Editing a nanobody against a phosphoribosylaminoimidazole carboxylase subunit

The target is the ATPase subunit of phosphoribosylaminoimidazole carboxylase from Epsilonproteobacteria, possibly a single domain of it.

Target sequence: MKNSNLFEIEQLPQIDSEIFETLIKHKNVTVKKIISNTLKTPQTFVQEEDEFVVLLKGCAKIEINGEIKKLKAGDWLFIPANTTHTLIKTKKTAVWLAVYIY

Starting nanobody, numbered sequentially like the target: QVQLQESGGGLVQAGGSLRLSCVASGRTDNLDLMVWFRQAPGKERKFVAAINDDLTKFAESVKGRFTISRDNAKNTVHLQMNSLKPEDTAVYYCHSIDDETWDDYWGKGTQVTVSS

Backbone model:
Amino acid sequence: MKNSNLFEIEQLPQIDSEIFETLIKHKNVTVKKIISNTLKTPQTFVQEEDEFVVLLKGCAKIEINGEIKKLKAGDWLFIPANTTHTLIKTKKTAVWLAVYIY
Amino acid sequence: QVQLQESGGGLVQAGGSLRLSCVASGRTDNLDLMVWFRQAPGKERKFVAAINDDLTKFAESVKGRFTISRDNAKNTVHLQMNSLKPEDTAVYYCHSIDDETWDDYWGKGTQVTVSS
């Protein structure tokens, strides 16, 4: 199995869109790499899993529980299950690592 | 600095319509994204709709009932709310982010009340 670098972007999604890549699916844990290409319009999410997410590259603004959080590379969030959150905007290309716990 | 001012809220019967406006003033050159949020009593503020250039997005709860448009000449964004339901009762806030400074701007909100 070939080791992969999280910062390498093999395929850049279209502007205002995202690509999700599953890295690991093991028992109750799924790990995904997410690439957001210059999100110009908000995208709302809600899921059944708990989510730990870290921004590896870029800048983002995300609304959770009525508050706007400004994220830069290295910042992380824990988003409990069934919590609606909105990724409002990213500055250029953003790369995320997300861990979903069921 | 930037100021956002909402208007057009009010009391309306279910099934009715309202048109909200958000006027931006000040240093508005980098305010490409304009977003509507709403906050129902006792609830958290939630995304409603957004416009950036010709791109629009809507929360699922309002798709097909709400539309959004922009008047470039007047730095104004409109939220047309049709087929209103009591669940749409909330304070509606206009929001933007300066693309260069990354600063957040919020209006003071306008009350929308939908009665049965």

All structures here, and all judgments of whether an edit strengthens, weakens or preserves binding, are computed rather than measured.

The first candidate makes three edits to the nanobody: N52→M and K57→R in CDR2, and D99→E in CDR3. Computed binding goes down sharply, and no reliable pose emerges. In the parent, N52 hydrogen-bonds to the backbone of target K40, K57 hydrogen-bonds to target T41 and the P42 backbone, and D99 forms a salt bridge with target K89. Methionine cannot replace the amide's bond, and the other edits keep their charges but lengthen the reach, so any of the three may be responsible.

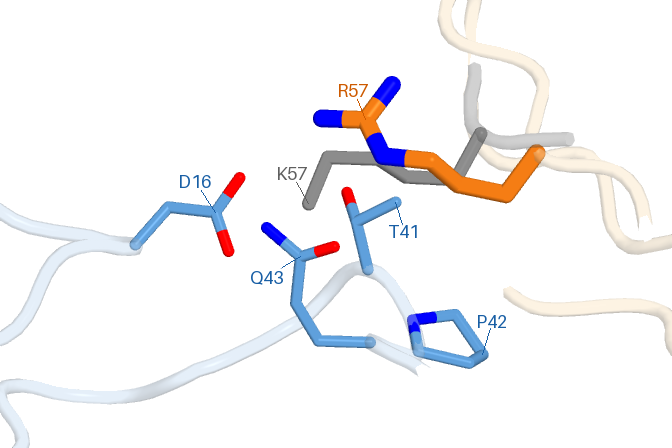
K57→R near target T41, P42 and Q43, with the old side chain gray, the new one orange and target residues blue. The close-ups each come from a single predicted structure, whose polar contacts are dashed; the text goes by what most predictions agree on, which may be fewer bonds.

The next candidate combines V35→S in CDR1 with A50→W in CDR2 and D99→Y. Again computed binding falls steeply, leaving the pose uncertain. The parent's small A50 rests against target P42, which V35 just grazes. Tryptophan may not fit there, and tyrosine gives up the charge that pairs with target K89.

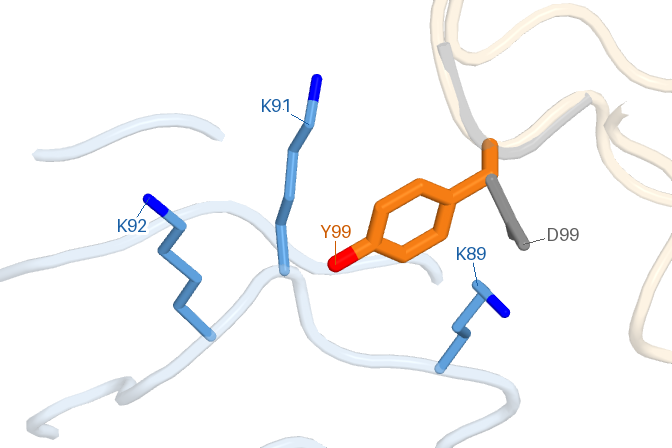
D99→Y overlaid on the parent's pose, near target K89, K91 and K92.

With D32→F alone, in CDR1, computed binding goes down. Neither side chain keeps up a contact with the target, so the interface does not explain the loss.

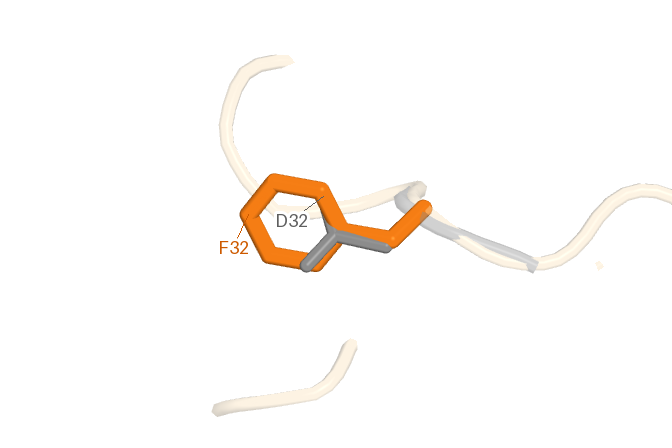
D32→F, with no target residue close enough to draw.

L55→I and F58→Y in CDR2, together with D103→E in CDR3, lower computed binding and yield no dependable pose. Of the three original residues, only L55 is well engaged, lying against target D16, K40 and T41. Isoleucine branches nearer the backbone and might sit differently, but its effect cannot be separated from the others.

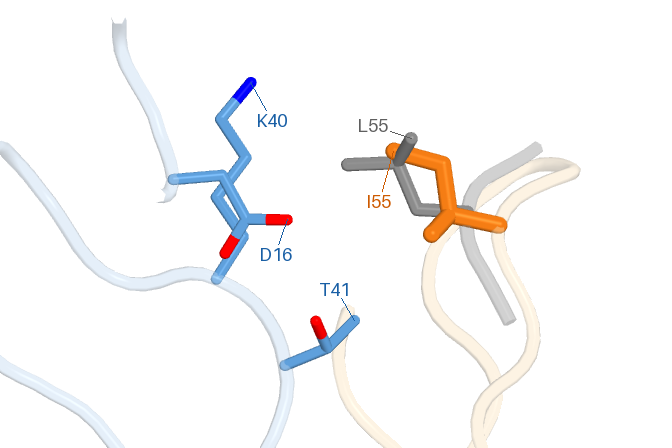
L55→I beside target D16, K40 and T41.

Another candidate pairs L33→K in CDR1 with E100→Q in CDR3. Computed binding drops a long way, and the model cannot place the nanobody with confidence. The parent's L33 leans on target K89, and E100 skims target K91. Adding a positive charge and removing a negative one plausibly suits this lysine-rich surface poorly.

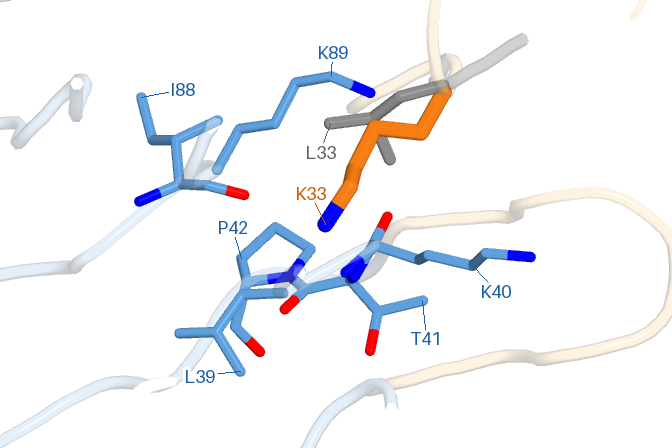
L33→K overlaid on the parent's pose, near target P42, I88 and K89.

Next come L33→P and L55→A, and computed binding goes up. P33 leaves target K89 to lie against P42 and I88, while A55 retains only a faint touch on target T41. The nanobody's D32 gains a backbone hydrogen bond to target K89, its R45 gains one between backbones with G66, and N52 bonds to T41 as K57 loses its bonds. A stiffer CDR1 and a less bulky CDR2 may let the loops settle differently, though neither edit is tested alone. This candidate becomes the parent.

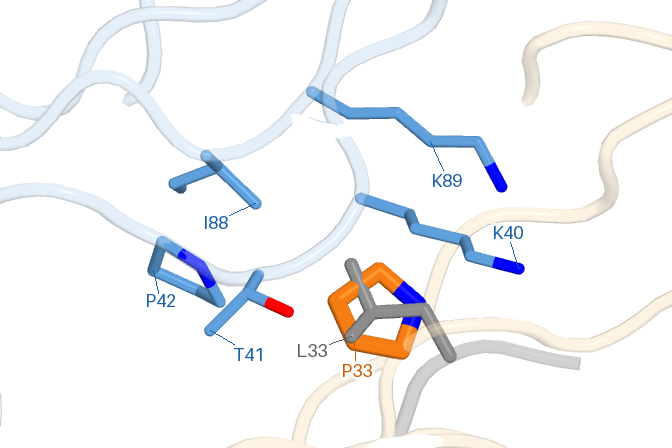
L33→P among target K40, T41, P42, I88 and K89.

The single edit N52→T raises computed binding. Asparagine hydrogen-bonds to target T41 and the K40 backbone, whereas threonine packs against both residues without those bonds. A compact fit against this target loop therefore seems to be worth more than the bonds it replaces. T52 is carried forward in the new parent.

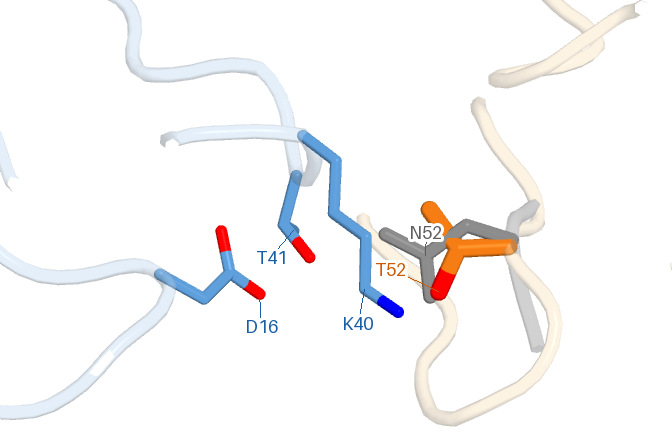
N52→T near target D16, K40 and T41.

When D32→H is combined with W102→F in CDR3, computed binding goes down. H32 keeps the backbone bond to target K89. F102 keeps most of tryptophan's contacts, along target C59 to K61 and K89 to K91, but no longer reaches K70. Despite some new contacts elsewhere, the nanobody loses a salt bridge from D54 to target K40, and packing of F47 on T86 and D104 on K61. The smaller ring may shift how the whole nanobody sits, although H32 could contribute.

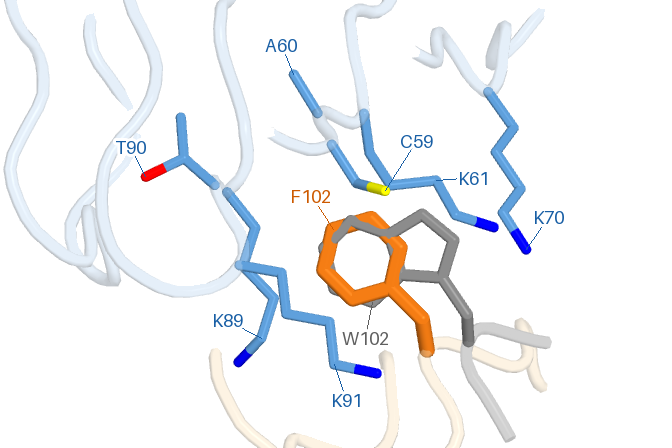
W102→F beside target C59 to K61, K70 and K89 to K91.

A candidate with D32→T, K57→R and, in CDR3, I97→F sends computed binding far down, with no trustworthy pose. In the parent, D32 binds through a backbone bond and K57 is by now marginal, while I97 lies against target K61 and K89. A phenyl ring could crowd those lysines, but the edits are not separated.

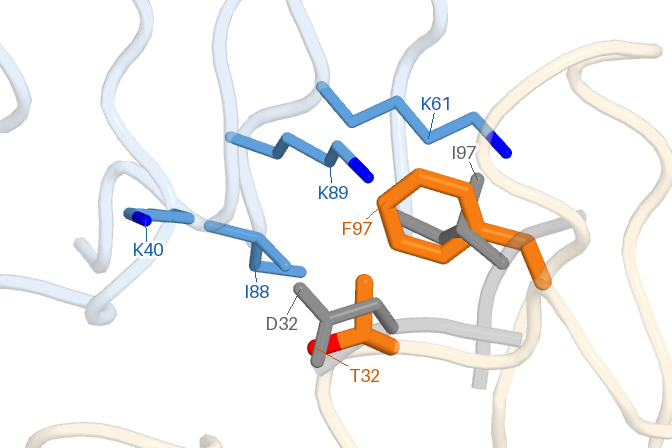
I97→F and D32→T near target K40, K61, I88 and K89.

D32→F is now tried on the current parent, and computed binding stays about level. The backbone bond to target K89 survives, and the ring adds packing on K40 and K89. These contacts may offset whatever the edit cost in the starting design, a reminder that an edit's effect depends on its surroundings. The parent keeps D32.

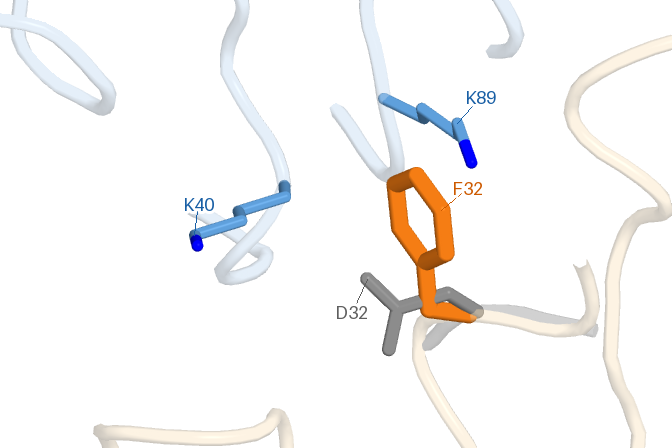
D32→F beside target K40 and K89.

With H95→N and E100→L, both in CDR3, computed binding falls heavily and the pose is unresolved. The parent's H95 ring rests on target I68, and a small amide would probably cover that nonpolar side chain less well. Leucine also removes a negative charge near target K91.

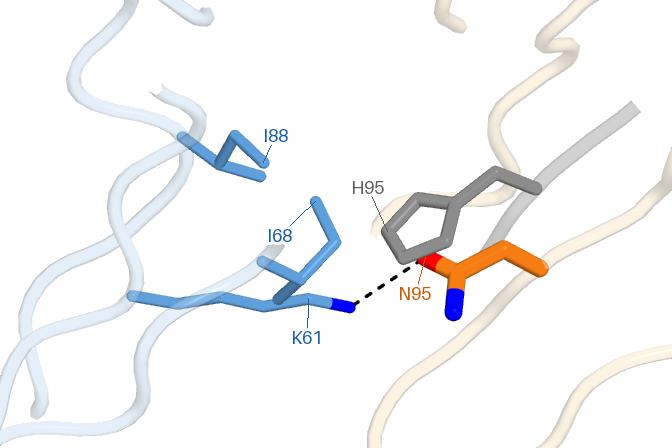
H95→N near target K61, I68 and I88.

The combination of T52→I, I97→V and D104→G also brings computed binding down sharply, without a credible pose. Glycine removes the CDR3 salt bridge from D104 to target K61, valine shortens the side chain lying against K61 and K89, and isoleucine adds bulk beside target K40 and T41. Each is a possible cause.

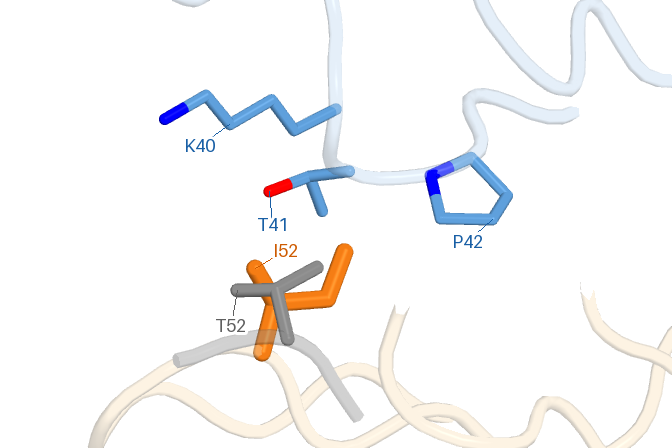
T52→I beside target K40, T41 and P42.

Three CDR3 edits follow: H95→Y, D99→T and E100→Y. Computed binding goes up. Y95 keeps histidine's contact with target I68 and extends to I88, which P33 no longer touches. T99 exchanges the salt bridge to target K89 for a hydrogen bond, and Y100 has no lasting contact. The nanobody's D104 packs less on target K61 but gains a salt bridge to K70. Wider coverage of the two isoleucines is a plausible source of the gain, though unproven, and the acids at 99 and 100 are evidently dispensable in this combination. All three edits pass into the parent.

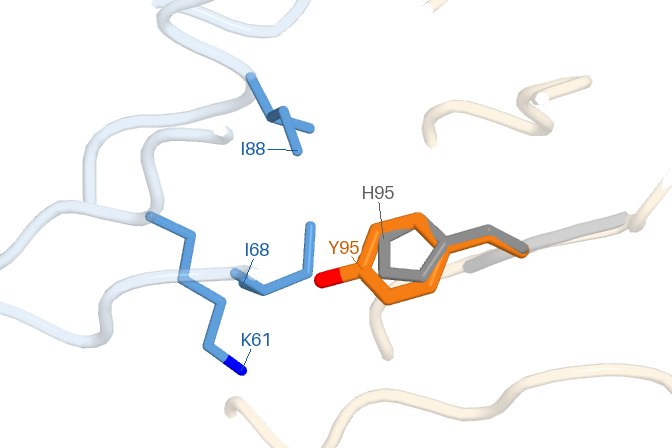
H95→Y near target K61, I68 and I88.

P33→L, D54→Q and W102→Q together take computed binding far down, and no convincing pose is found. The edits remove the proline on target P42, the CDR2 charge paired with target K40, and the broad ring spanning two target strands. Glutamine is unlikely to replace either the charge or the ring.

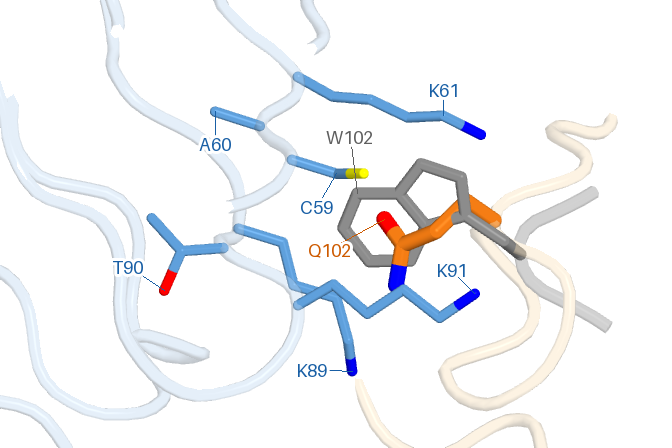
W102→Q overlaid on the parent's pose, near target C59 to K61 and K89 to K91.

For P33→L with W102→F, computed binding shows a large drop. Both new side chains touch the same target residues as the old ones, so their own contacts do not explain it. Elsewhere, the nanobody loses the D32 backbone bond to target K89 and the packing of F47 on T86 and T52 on K40, while F37 gains a contact with I68 and Y100 a backbone bond to K91. Proline, tryptophan or both may help hold the surrounding interface in position.

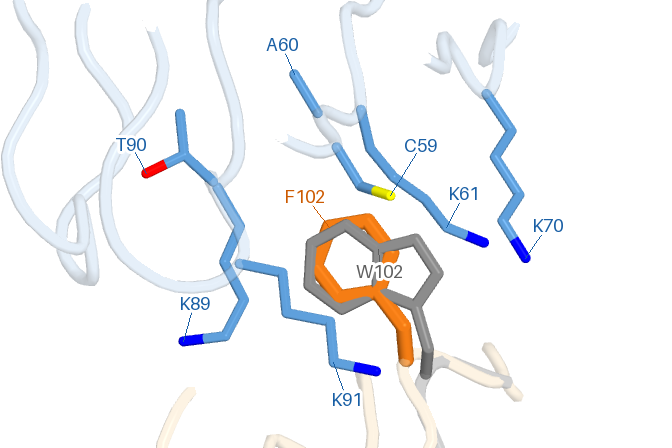
W102→F beside target C59 to K61, K70 and K89 to K91.

A candidate carrying A50→Y, D53→S and Y95→F lowers computed binding greatly and has no secure pose. The parent's D53 only brushes target K40, and phenylalanine keeps a ring that could cover target I68 and I88, though without the hydroxyl. Crowding at target P42 is a reasonable suspicion, since both candidates with a large ring at nanobody position 50 fare badly, but each has other edits.

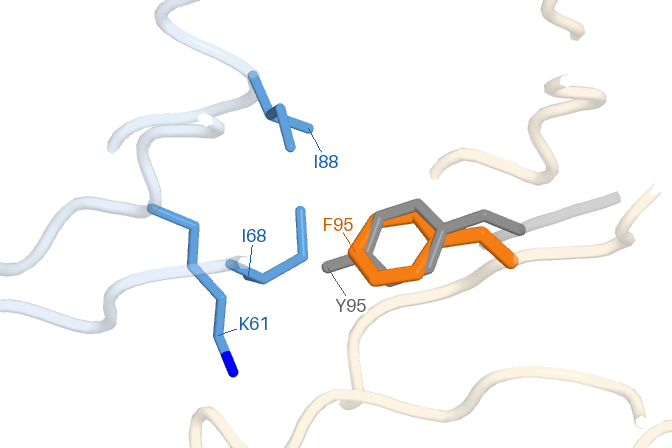
Y95→F near target K61, I68 and I88.

The best design overall carries L33→P, N52→T, L55→A, H95→Y, D99→T and E100→Y. Its computed binding is far above that of the start, and its interface is predicted with confidence.

Its sequence is: QVQLQESGGGLVQAGGSLRLSCVASGRTDNLDPMVWFRQAPGKERKFVAAITDDATKFAESVKGRFTISRDNAKNTVHLQMNSLKPEDTAVYYCYSIDTYTWDDYWGKGTQVTVSS

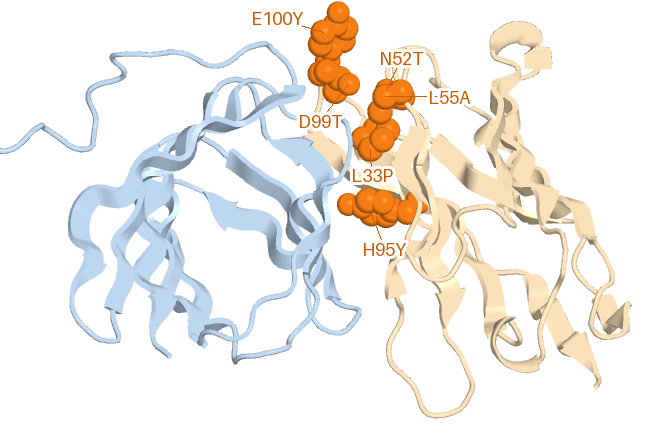
The whole final complex, with the target pale blue, the nanobody pale orange and the side chains that differ from the start as orange spheres.

On this target, the predictions favor compact nanobody residues against the K40 to P42 loop: proline at 33, alanine at 50 and threonine at 52, with only the threonine's benefit shown in isolation. Against the strands they favor tyrosine at 95 over target I68 and I88, isoleucine at 97 against K61 and K89, and tryptophan at 102 across C59 to K61 and K89 to K91. Acids at nanobody positions 54 and 104 pair with target K40, K61 and K70, while threonine at 99 suffices for K89. The unedited framework residues F37, E44, R45, F47 and W106 complete the interface. Judging from candidates with several edits at once, the changes to avoid are large rings at 50, lysine at 33, smaller side chains at 102 and loss of the acids at 54 and 104.